The starting design was a 67-residue helical minibinder that lay against its target, the mannose-specific EIIBCA component of a Bacillota PTS system, with its first two helices doing nearly all the touching.

Target sequence: MNISSIMSKNIIFLGLSASSREEAVRTMADGMVQYGYVSDKEKYLAAVRERENEGTTGIGFGVAIPHGKSDGVKSPCLAYARLAAPVDWNSFDGKPVTSVFLIGVPEKNAGNDHLKILIAISKRLMHEDFRQKLAQAATPEEILEVIKSIDE

Starting binder: QKDIVFFVKYIARLLFADFKRDGEGPRARELFKEFKEEVEEEYDKEIVEKVIEVMREEFEKFRKELQ

Co-folded model of the target and the binder:
């Protein structure tokens, strides 16, 4: 799977205003619905919430990777947000989140694409230059360029 | 630096939860190798050794949860 092919500039949010984890994820999911990735927003959000209840997706460095596998998702998608202000995510390191990767995949995803996406993103996040490029990117196009490095 | 050691610990914990949820337990050992190789590309031996230690700890916790 090509990670850069499941993200578009239309589901990249720089300076997203949200007062809570749920609000941030819902706002990002609205974009996924608008641009045709998600057909049943409430079913998808329930899957994301259920996964989050099994253990936080706030993994450190101010990053969260909320995700859900759901029949409400039409095609695999990856949204990105840089939050306007830090949001509590009950992160493993006790710190708030400013960068969010929201992943959606269809329930009948034979290749377990969400695991492939999670692993690929996780490996790049280990590199400081990747994290800095994400933090410094000023446009959705710049975010896409950074994400293309995952496919290399 | 020790931040990467904690990050790998947290990512491993997150991914093992997904492996358990999806019935992909065998994938956990392959992940260990991939993350070790990734950290070796950027970090010195001391950091790599600490990463291996925390991943082994998280893997053993994961194995116990599958039982």
């Amino acid at each position: 799977m090509n990670i850069s092919s499941i993200m578009s500039k239309n589901i990249i949010f720089l300076g997203l205003s949200a007062s809570s984890r749920e609000e941030a994820v819902r706002t990002m999911a609205d974009g996924m619905v608008q641009y045709g990735y998600v057909s049943d927003k409430e079913k998808y959000l329930a899957a994301v919430r259920e996964r989050e209840n099994e253990g936080t997706t706030g993994i450190g460095f101010g990053v969260a990777i909320p995700h859900g596998k759901s029949d409400g998702v039409k095609s695999p998608c990856l949204a990105y947000a840089r939050l306007a202000a830090p949001v509590d995510w009950n992160s493993f390191d006790g710190k708030p989140v400013t960068s969010v990767f929201l992943i959606g995949v269809p329930e009948k995803n034979a290749g377990n694409d969400h695991l492939k996406i999670l692993i690929a993103i996780s490996k790049r996040l280990m590199h400081e230059d990747f994290r800095q490029k994400l933090a410094q990117a000023a446009t959705p196009e710049e975010i896409l360029e950074v994400i293309k490095s995952i496919d290399e | 630096q020790k931040d990467i050691v904690f990050f790998v610990k947290y990512i491993a914990r997150l991914l093992f939860a997904d492996f358990k949820r999806d019935g992909e337990g065998p994938r956990a050992r392959e992940l260990f190798k991939e993350f070790k190789e990734e950290v070796e590309e950027e970090y010195d031996k001391e950091i790599v050794e600490k990463v291996i230690e925390v991943m082994r700890e998280e893997f053993e916790k994961f194995r116990k949860e599958l039982q």

Helix 1 laid Phe7, Ile11, Leu14 and Leu15 across a hydrophobic surface formed by the target's Ile59 loop and the helix running from Leu115 to Met126. Farther along, binder Asp18 met target Arg51 and His67, while glutamates on helix 2 reached target Lys123 and His127. All structures and outcomes here were computed, and none was measured in an assay. Each round was compared with the reference, the best design up to that point.

In the first round, Tyr10Arg + Leu14Phe scored level with the starting design. Arg10 kept target Phe92 and Asp93 but let go of Ile59. The larger Phe14 reached target His67, Phe92 and Leu118, although its backbone hydrogen bond to Arg51 disappeared. Gains and losses may have cancelled, and neither replacement was kept.

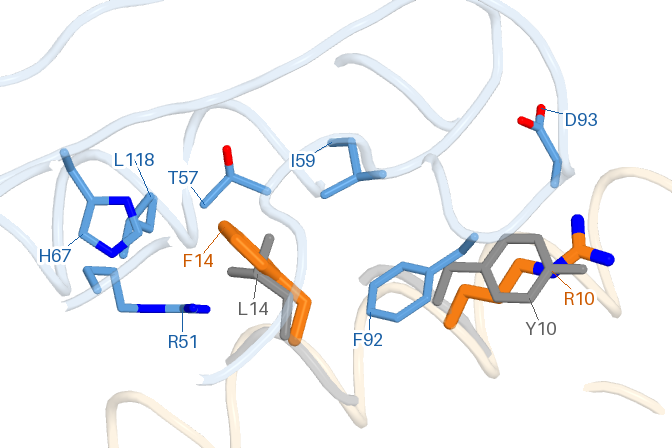
Leu14Phe and Tyr10Arg near target Arg51, Ile59, His67 and Phe92, with old side chains gray, new ones orange and target residues blue. These views use one predicted model apiece and draw its polar contacts as dashes; the discussion ignores those that don't recur across predictions.

Tyr10Phe + Asp18Tyr was predicted to weaken binding sharply. Tyr18 could still hydrogen-bond to target Arg51 and His67, but an uncharged ring could not replace the salt bridge to Arg51. Phe10 lost target Asp93, and the whole pose shifted, pulling binder Phe7 off target Ile59, Phe61 and Leu125. Bulk at a site suited to a small acid was a plausible cause.

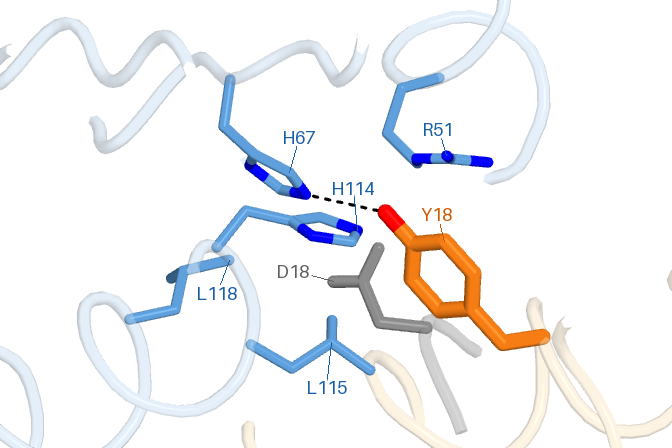
Asp18Tyr beside target Arg51, His67, His114 and Leu115.

Tyr10Leu + Glu38Trp underperformed by a wide margin in silico. Leu10 held only target Phe92 of the tyrosine's former partners. Trp38 still lay against target Lys123 and Met126 but gave up His127, to which the glutamate had been hydrogen-bonded. Both helices therefore lost contacts, and either loss could have mattered.

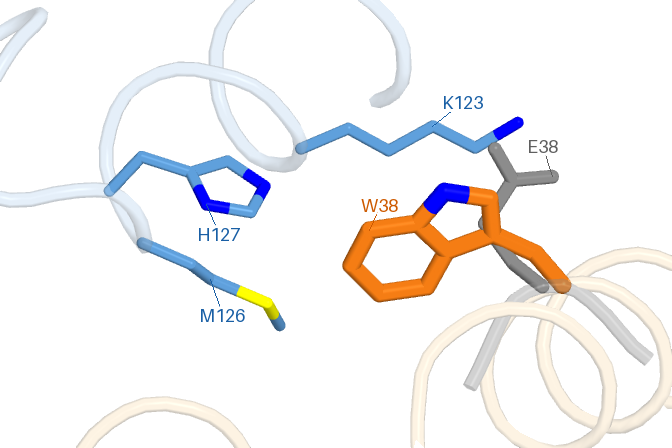
Glu38Trp with target Lys123, Met126 and His127, the old binder superposed on the new pose.

For Asp3Arg + Tyr10Leu, the predicted effect was negative. Arg3 stayed against target Phe61 but brought a positive charge close to Lys95, which probably repelled it. Leu10 retained target Ile59 and Phe92 this time, yet again lacked the contact with Asp93.

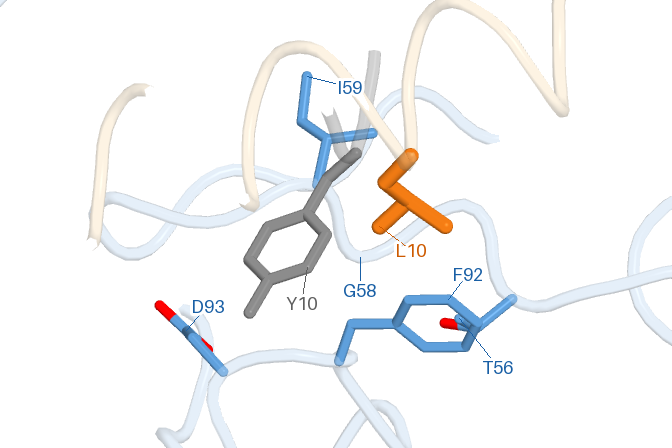
Tyr10Leu among target Ile59, Phe92 and Asp93.

Glu38Asp + Glu41Asp, which shortened two acids on helix 2, scored below the reference. Asp38 formed a salt bridge with target Lys123 but no longer reached Met126 or His127, and Asp41 lost the glutamate's faint touch on His127. With charge unchanged, the result suggested that reach mattered along this edge.

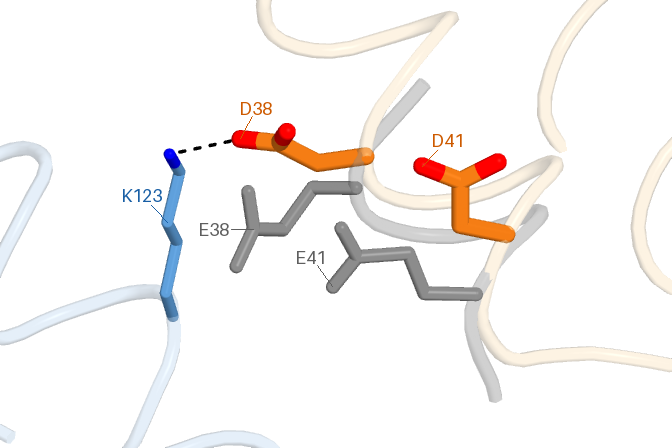
Glu38Asp and Glu41Asp with target Lys123, the old binder overlaid on the new pose.

Leu14Met + Ala17Thr was predicted to strengthen binding and became the reference. Met14 kept the leucine's contacts with target Thr57, Ile59 and Ile65, along with the backbone hydrogen bond to Arg51. Thr17 rested against Arg51, which alanine had only grazed, and binder Asp22 gained a salt bridge to target Lys69. A flexible methionine and a fuller side chain at 17 may have improved the fit, though their shares could not be separated.

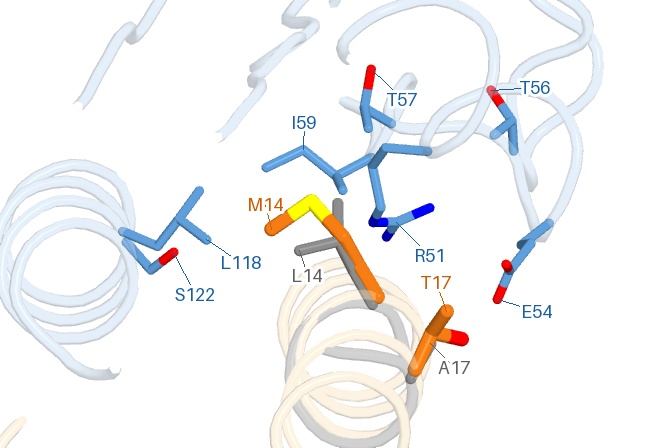
Leu14Met and Ala17Thr near target Arg51, Glu54, Thr57 and Ile59.

Phe35Met + Glu41Leu left predicted binding essentially unchanged, so the reference stood. Met35 lost target Lys123 but remained on Met126, and Leu41 leaned on His127 as the glutamate now did. Apparently neither the aromatic ring at 35 nor the charge at 41 was indispensable.

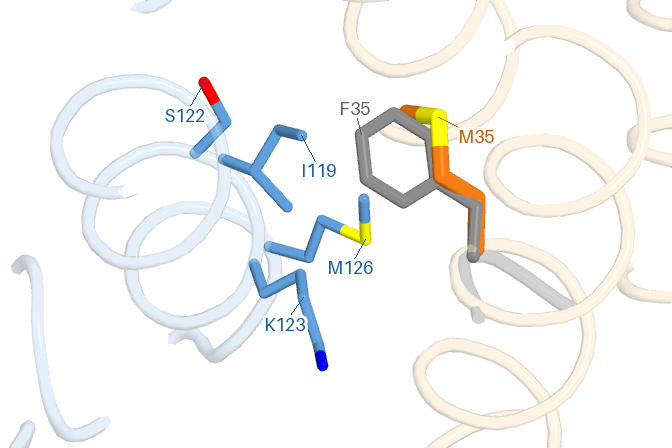
Phe35Met facing target Ile119, Ser122, Lys123 and Met126.

Arg13Asp + Leu15Ala scored far below the reference. Leu15 had packed against target Leu118 and Ile119, whereas alanine barely reached Leu118, probably leaving a gap in the hydrophobic center of the interface. Asp13 still touched target Phe92, although reversing the charge near Asp93 might have added to the cost.

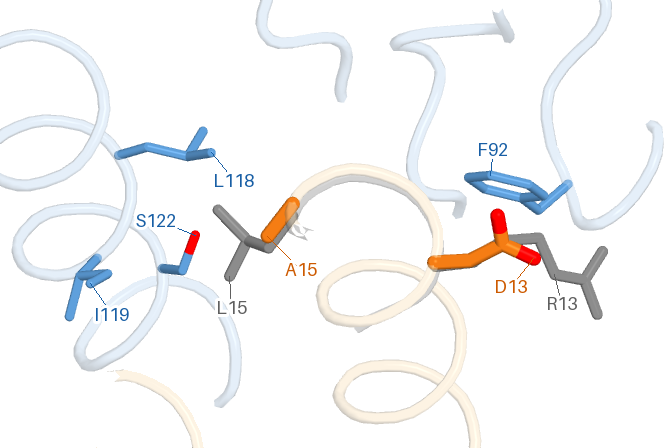
Leu15Ala and Arg13Asp with target Phe92, Leu118 and Ile119.

A large predicted impairment of binding came with Glu24Leu + Phe35Gln. Leu24 only brushed target Leu115, against which the glutamate had packed. Gln35 kept target Met126 and lost Lys123, just as the tolerated methionine had, so any harm at 35 more likely came from placing a polar amide on a hydrophobic patch.

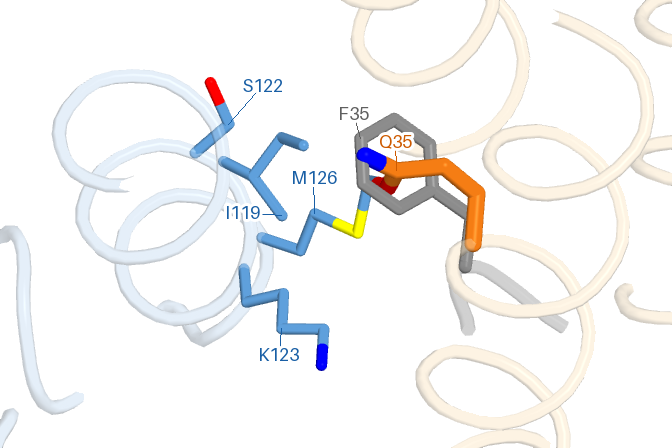
Phe35Gln opposite target Ile119, Lys123 and Met126.

Leu31Phe + Glu42Asp underperformed in silico. Despite its size, Phe31 made no lasting contact with the target, forfeiting the leucine's hold on Ile119. Asp42 preserved the hydrogen bond to target His127 but lost the one to the Glu128 backbone. It also drew back from the like charges of Glu128 and Asp129, a relief that was evidently insufficient.

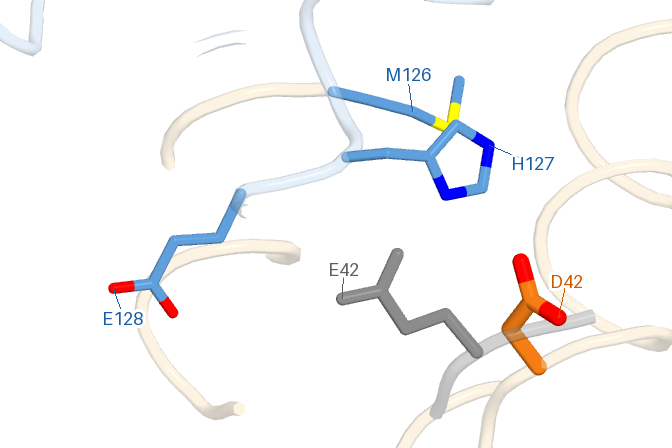
Glu42Asp beside target Met126, His127 and Glu128.

Asp3Glu + Glu24Tyr was predicted to impair binding. Glu3 still touched target Phe61 and Tyr24 still touched Leu115, so the local contacts offered little explanation. The visible loss lay elsewhere, in the hydrogen bond from binder Tyr43 to the backbone of target Met126.

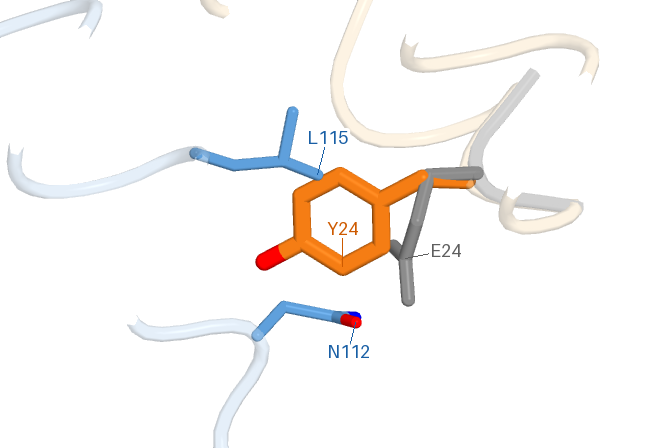
Glu24Tyr next to target Asn112 and Leu115.

Tyr10Trp + Leu15Thr also scored below the reference. Trp10 covered target Ile59 and Phe92 but not Asp93. The shorter, more polar Thr15 left target Leu118 and Ile119 and merely skimmed Ser122. Together with the alanine result, this pointed to a need for a full-sized hydrophobic residue at 15, although neither replacement was tested alone.

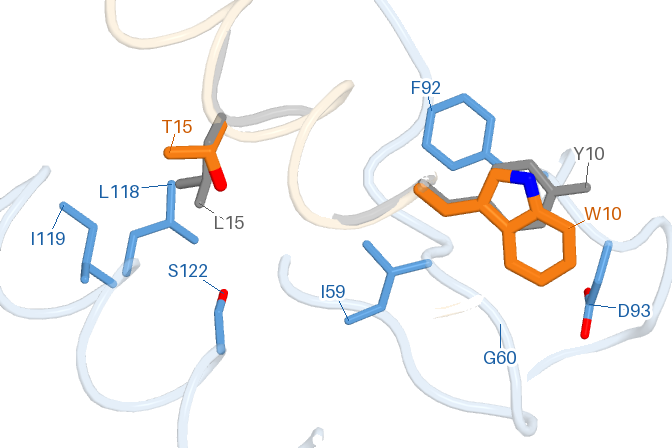
Tyr10Trp and Leu15Thr with target Ile59, Phe92, Asp93, Leu118 and Ile119.

The predicted effect of Phe7Trp + Glu34Arg was negative. Trp7 lost target Gly60 but extended to Val63 and Arg131, remaining well packed. Arg34, however, turned a salt bridge with target Lys123 into a close approach of two positive charges. That repulsion was the simpler explanation, though the larger ring could not be cleared.

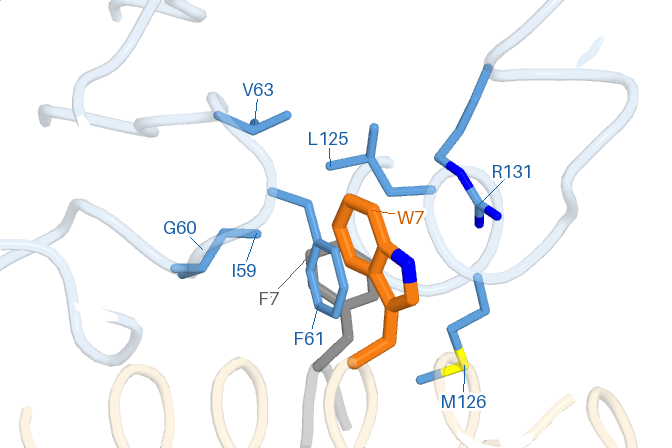
Phe7Trp among target Ile59, Phe61, Val63, Leu125 and Arg131.

Met14Leu + Arg27Val, which restored the original residue at 14, was predicted to weaken binding. Leu14 now missed target Ile59, and binder Leu15 slipped off target Ile119. Position 27 only exchanged a marginal contact with target Ile119 for one with Asn112. This fitted a preference for methionine at 14 without proving it.

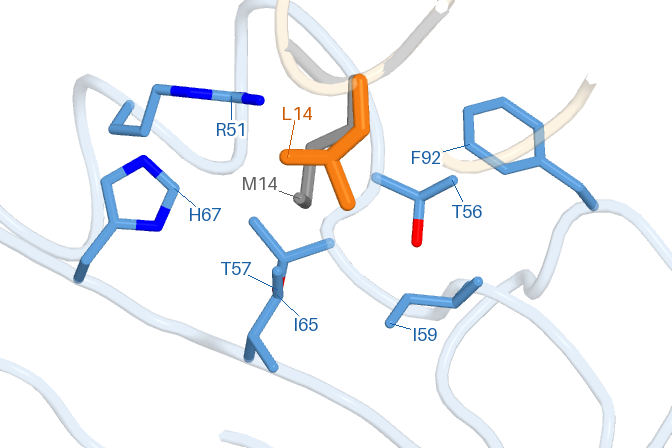
Met14Leu near target Arg51, Thr57, Ile59 and Ile65.

Asp18Pro + Glu41Asp underperformed severely in silico. Proline removed both the salt bridge to target Arg51 and the hydrogen bond to His67, and, lacking an amide hydrogen, it may also have disturbed helix 1. Asp41 fell short of target His127. As with tyrosine, a large predicted loss accompanied removal of the acid at 18.

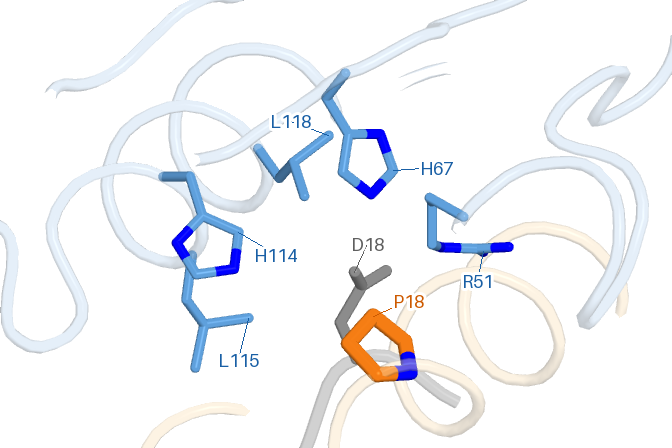
Asp18Pro facing target Arg51 and His67.

Ile11Val + Gly25Glu outperformed the reference in silico and took its place. Val11 touched target Ile59 and Ser122 as isoleucine had, position 25 stayed clear of the target, and binder Met14 even lost target Ile65. The contacts thus did not explain the gain. Valine may have fitted more comfortably, or replacing a flexible glycine may have steadied helix 2.

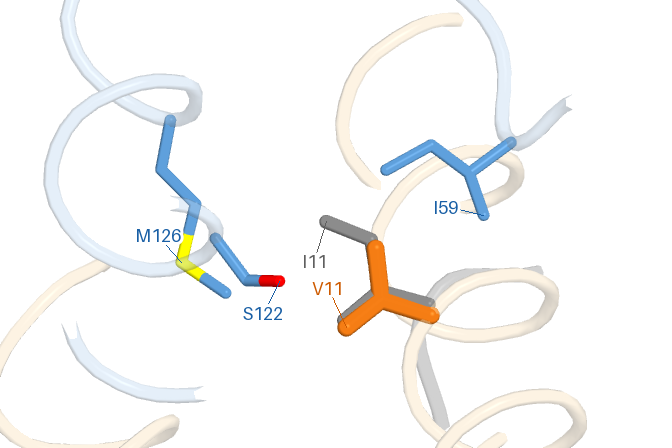
Ile11Val with target Ile59, Ser122 and Met126.

Tyr10Asn + Arg21Ile scored about the same as this new reference and was not adopted. Asn10 lost target Asp93 but kept Ile59 and Phe92 and added a hydrogen bond to the Ile59 backbone. Ile21 surrendered a salt bridge with target Glu54 while escaping the like charge of Arg51, possibly an even trade.

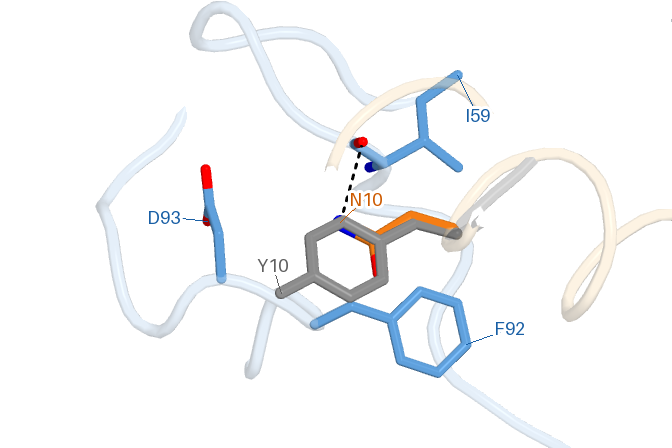
Tyr10Asn beside target Ile59, Phe92 and Asp93.

Tyr10Asn + Lys50Asp likewise had a neutral predicted effect and left the reference in place. Position 50, on helix 3, engaged the target with neither side chain, making this a cleaner look at Asn10. Its hydrogen bond to the backbone of target Ile59 reappeared and may have compensated for the missing ring.

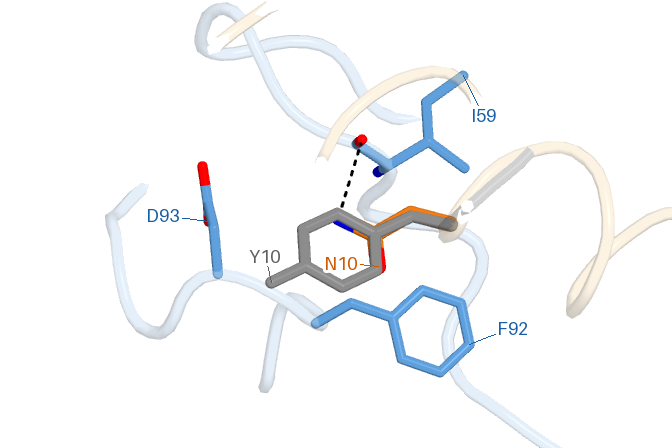
Tyr10Asn, from the pairing with Lys50Asp, near target Ile59, Phe92 and Asp93.

The best design overall carried Ile11Val + Leu14Met + Ala17Thr + Gly25Glu. It scored far above the starting design, and its interface was predicted with confidence.

Final binder: QKDIVFFVKYVARMLFTDFKRDGEEPRARELFKEFKEEVEEEYDKEIVEKVIEVMREEFEKFRKELQ

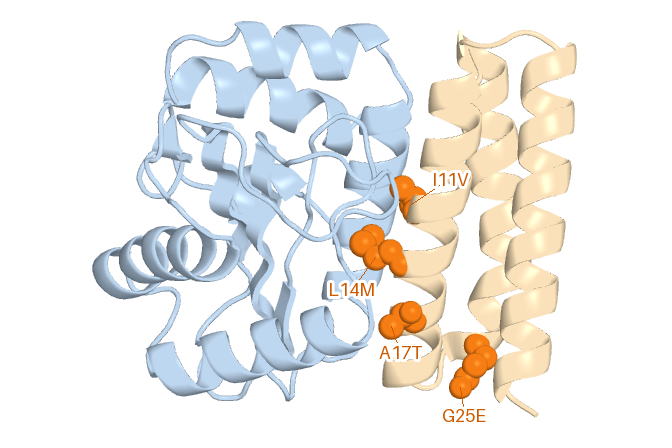
The final complex, with the target pale blue, the binder pale orange and side chains that differ from the start as orange spheres.

Bearing in mind that replacements always came in pairs, the predictions favored a hydrophobic stripe on binder helix 1: Phe7 against the target's Ile59 to Phe61 loop, a compact Val11, a flexible Met14, and a full-sized Leu15 on target Leu118 and Ile119. On helix 2 they favored Leu31 against target Ile119 and a nonpolar residue at 35, phenylalanine or methionine, against target Met126. Binder position 10 accommodated tyrosine, asparagine or arginine, whereas its more hydrophobic replacements appeared only in losing pairs.

Around that core, the predictions favored Thr17 against target Arg51, Asp18 bridging Arg51 and His67, an acid at 34 facing target Lys123, and glutamates at 38 and 42 long enough to engage the target's His127 region. Glutamate also remained the choice at binder 24 and 25. What they argued against was tyrosine or proline at 18, a smaller residue at 15, a polar one at 35, shortened acids on helix 2, and positive charge beside target Lys95 or Lys123.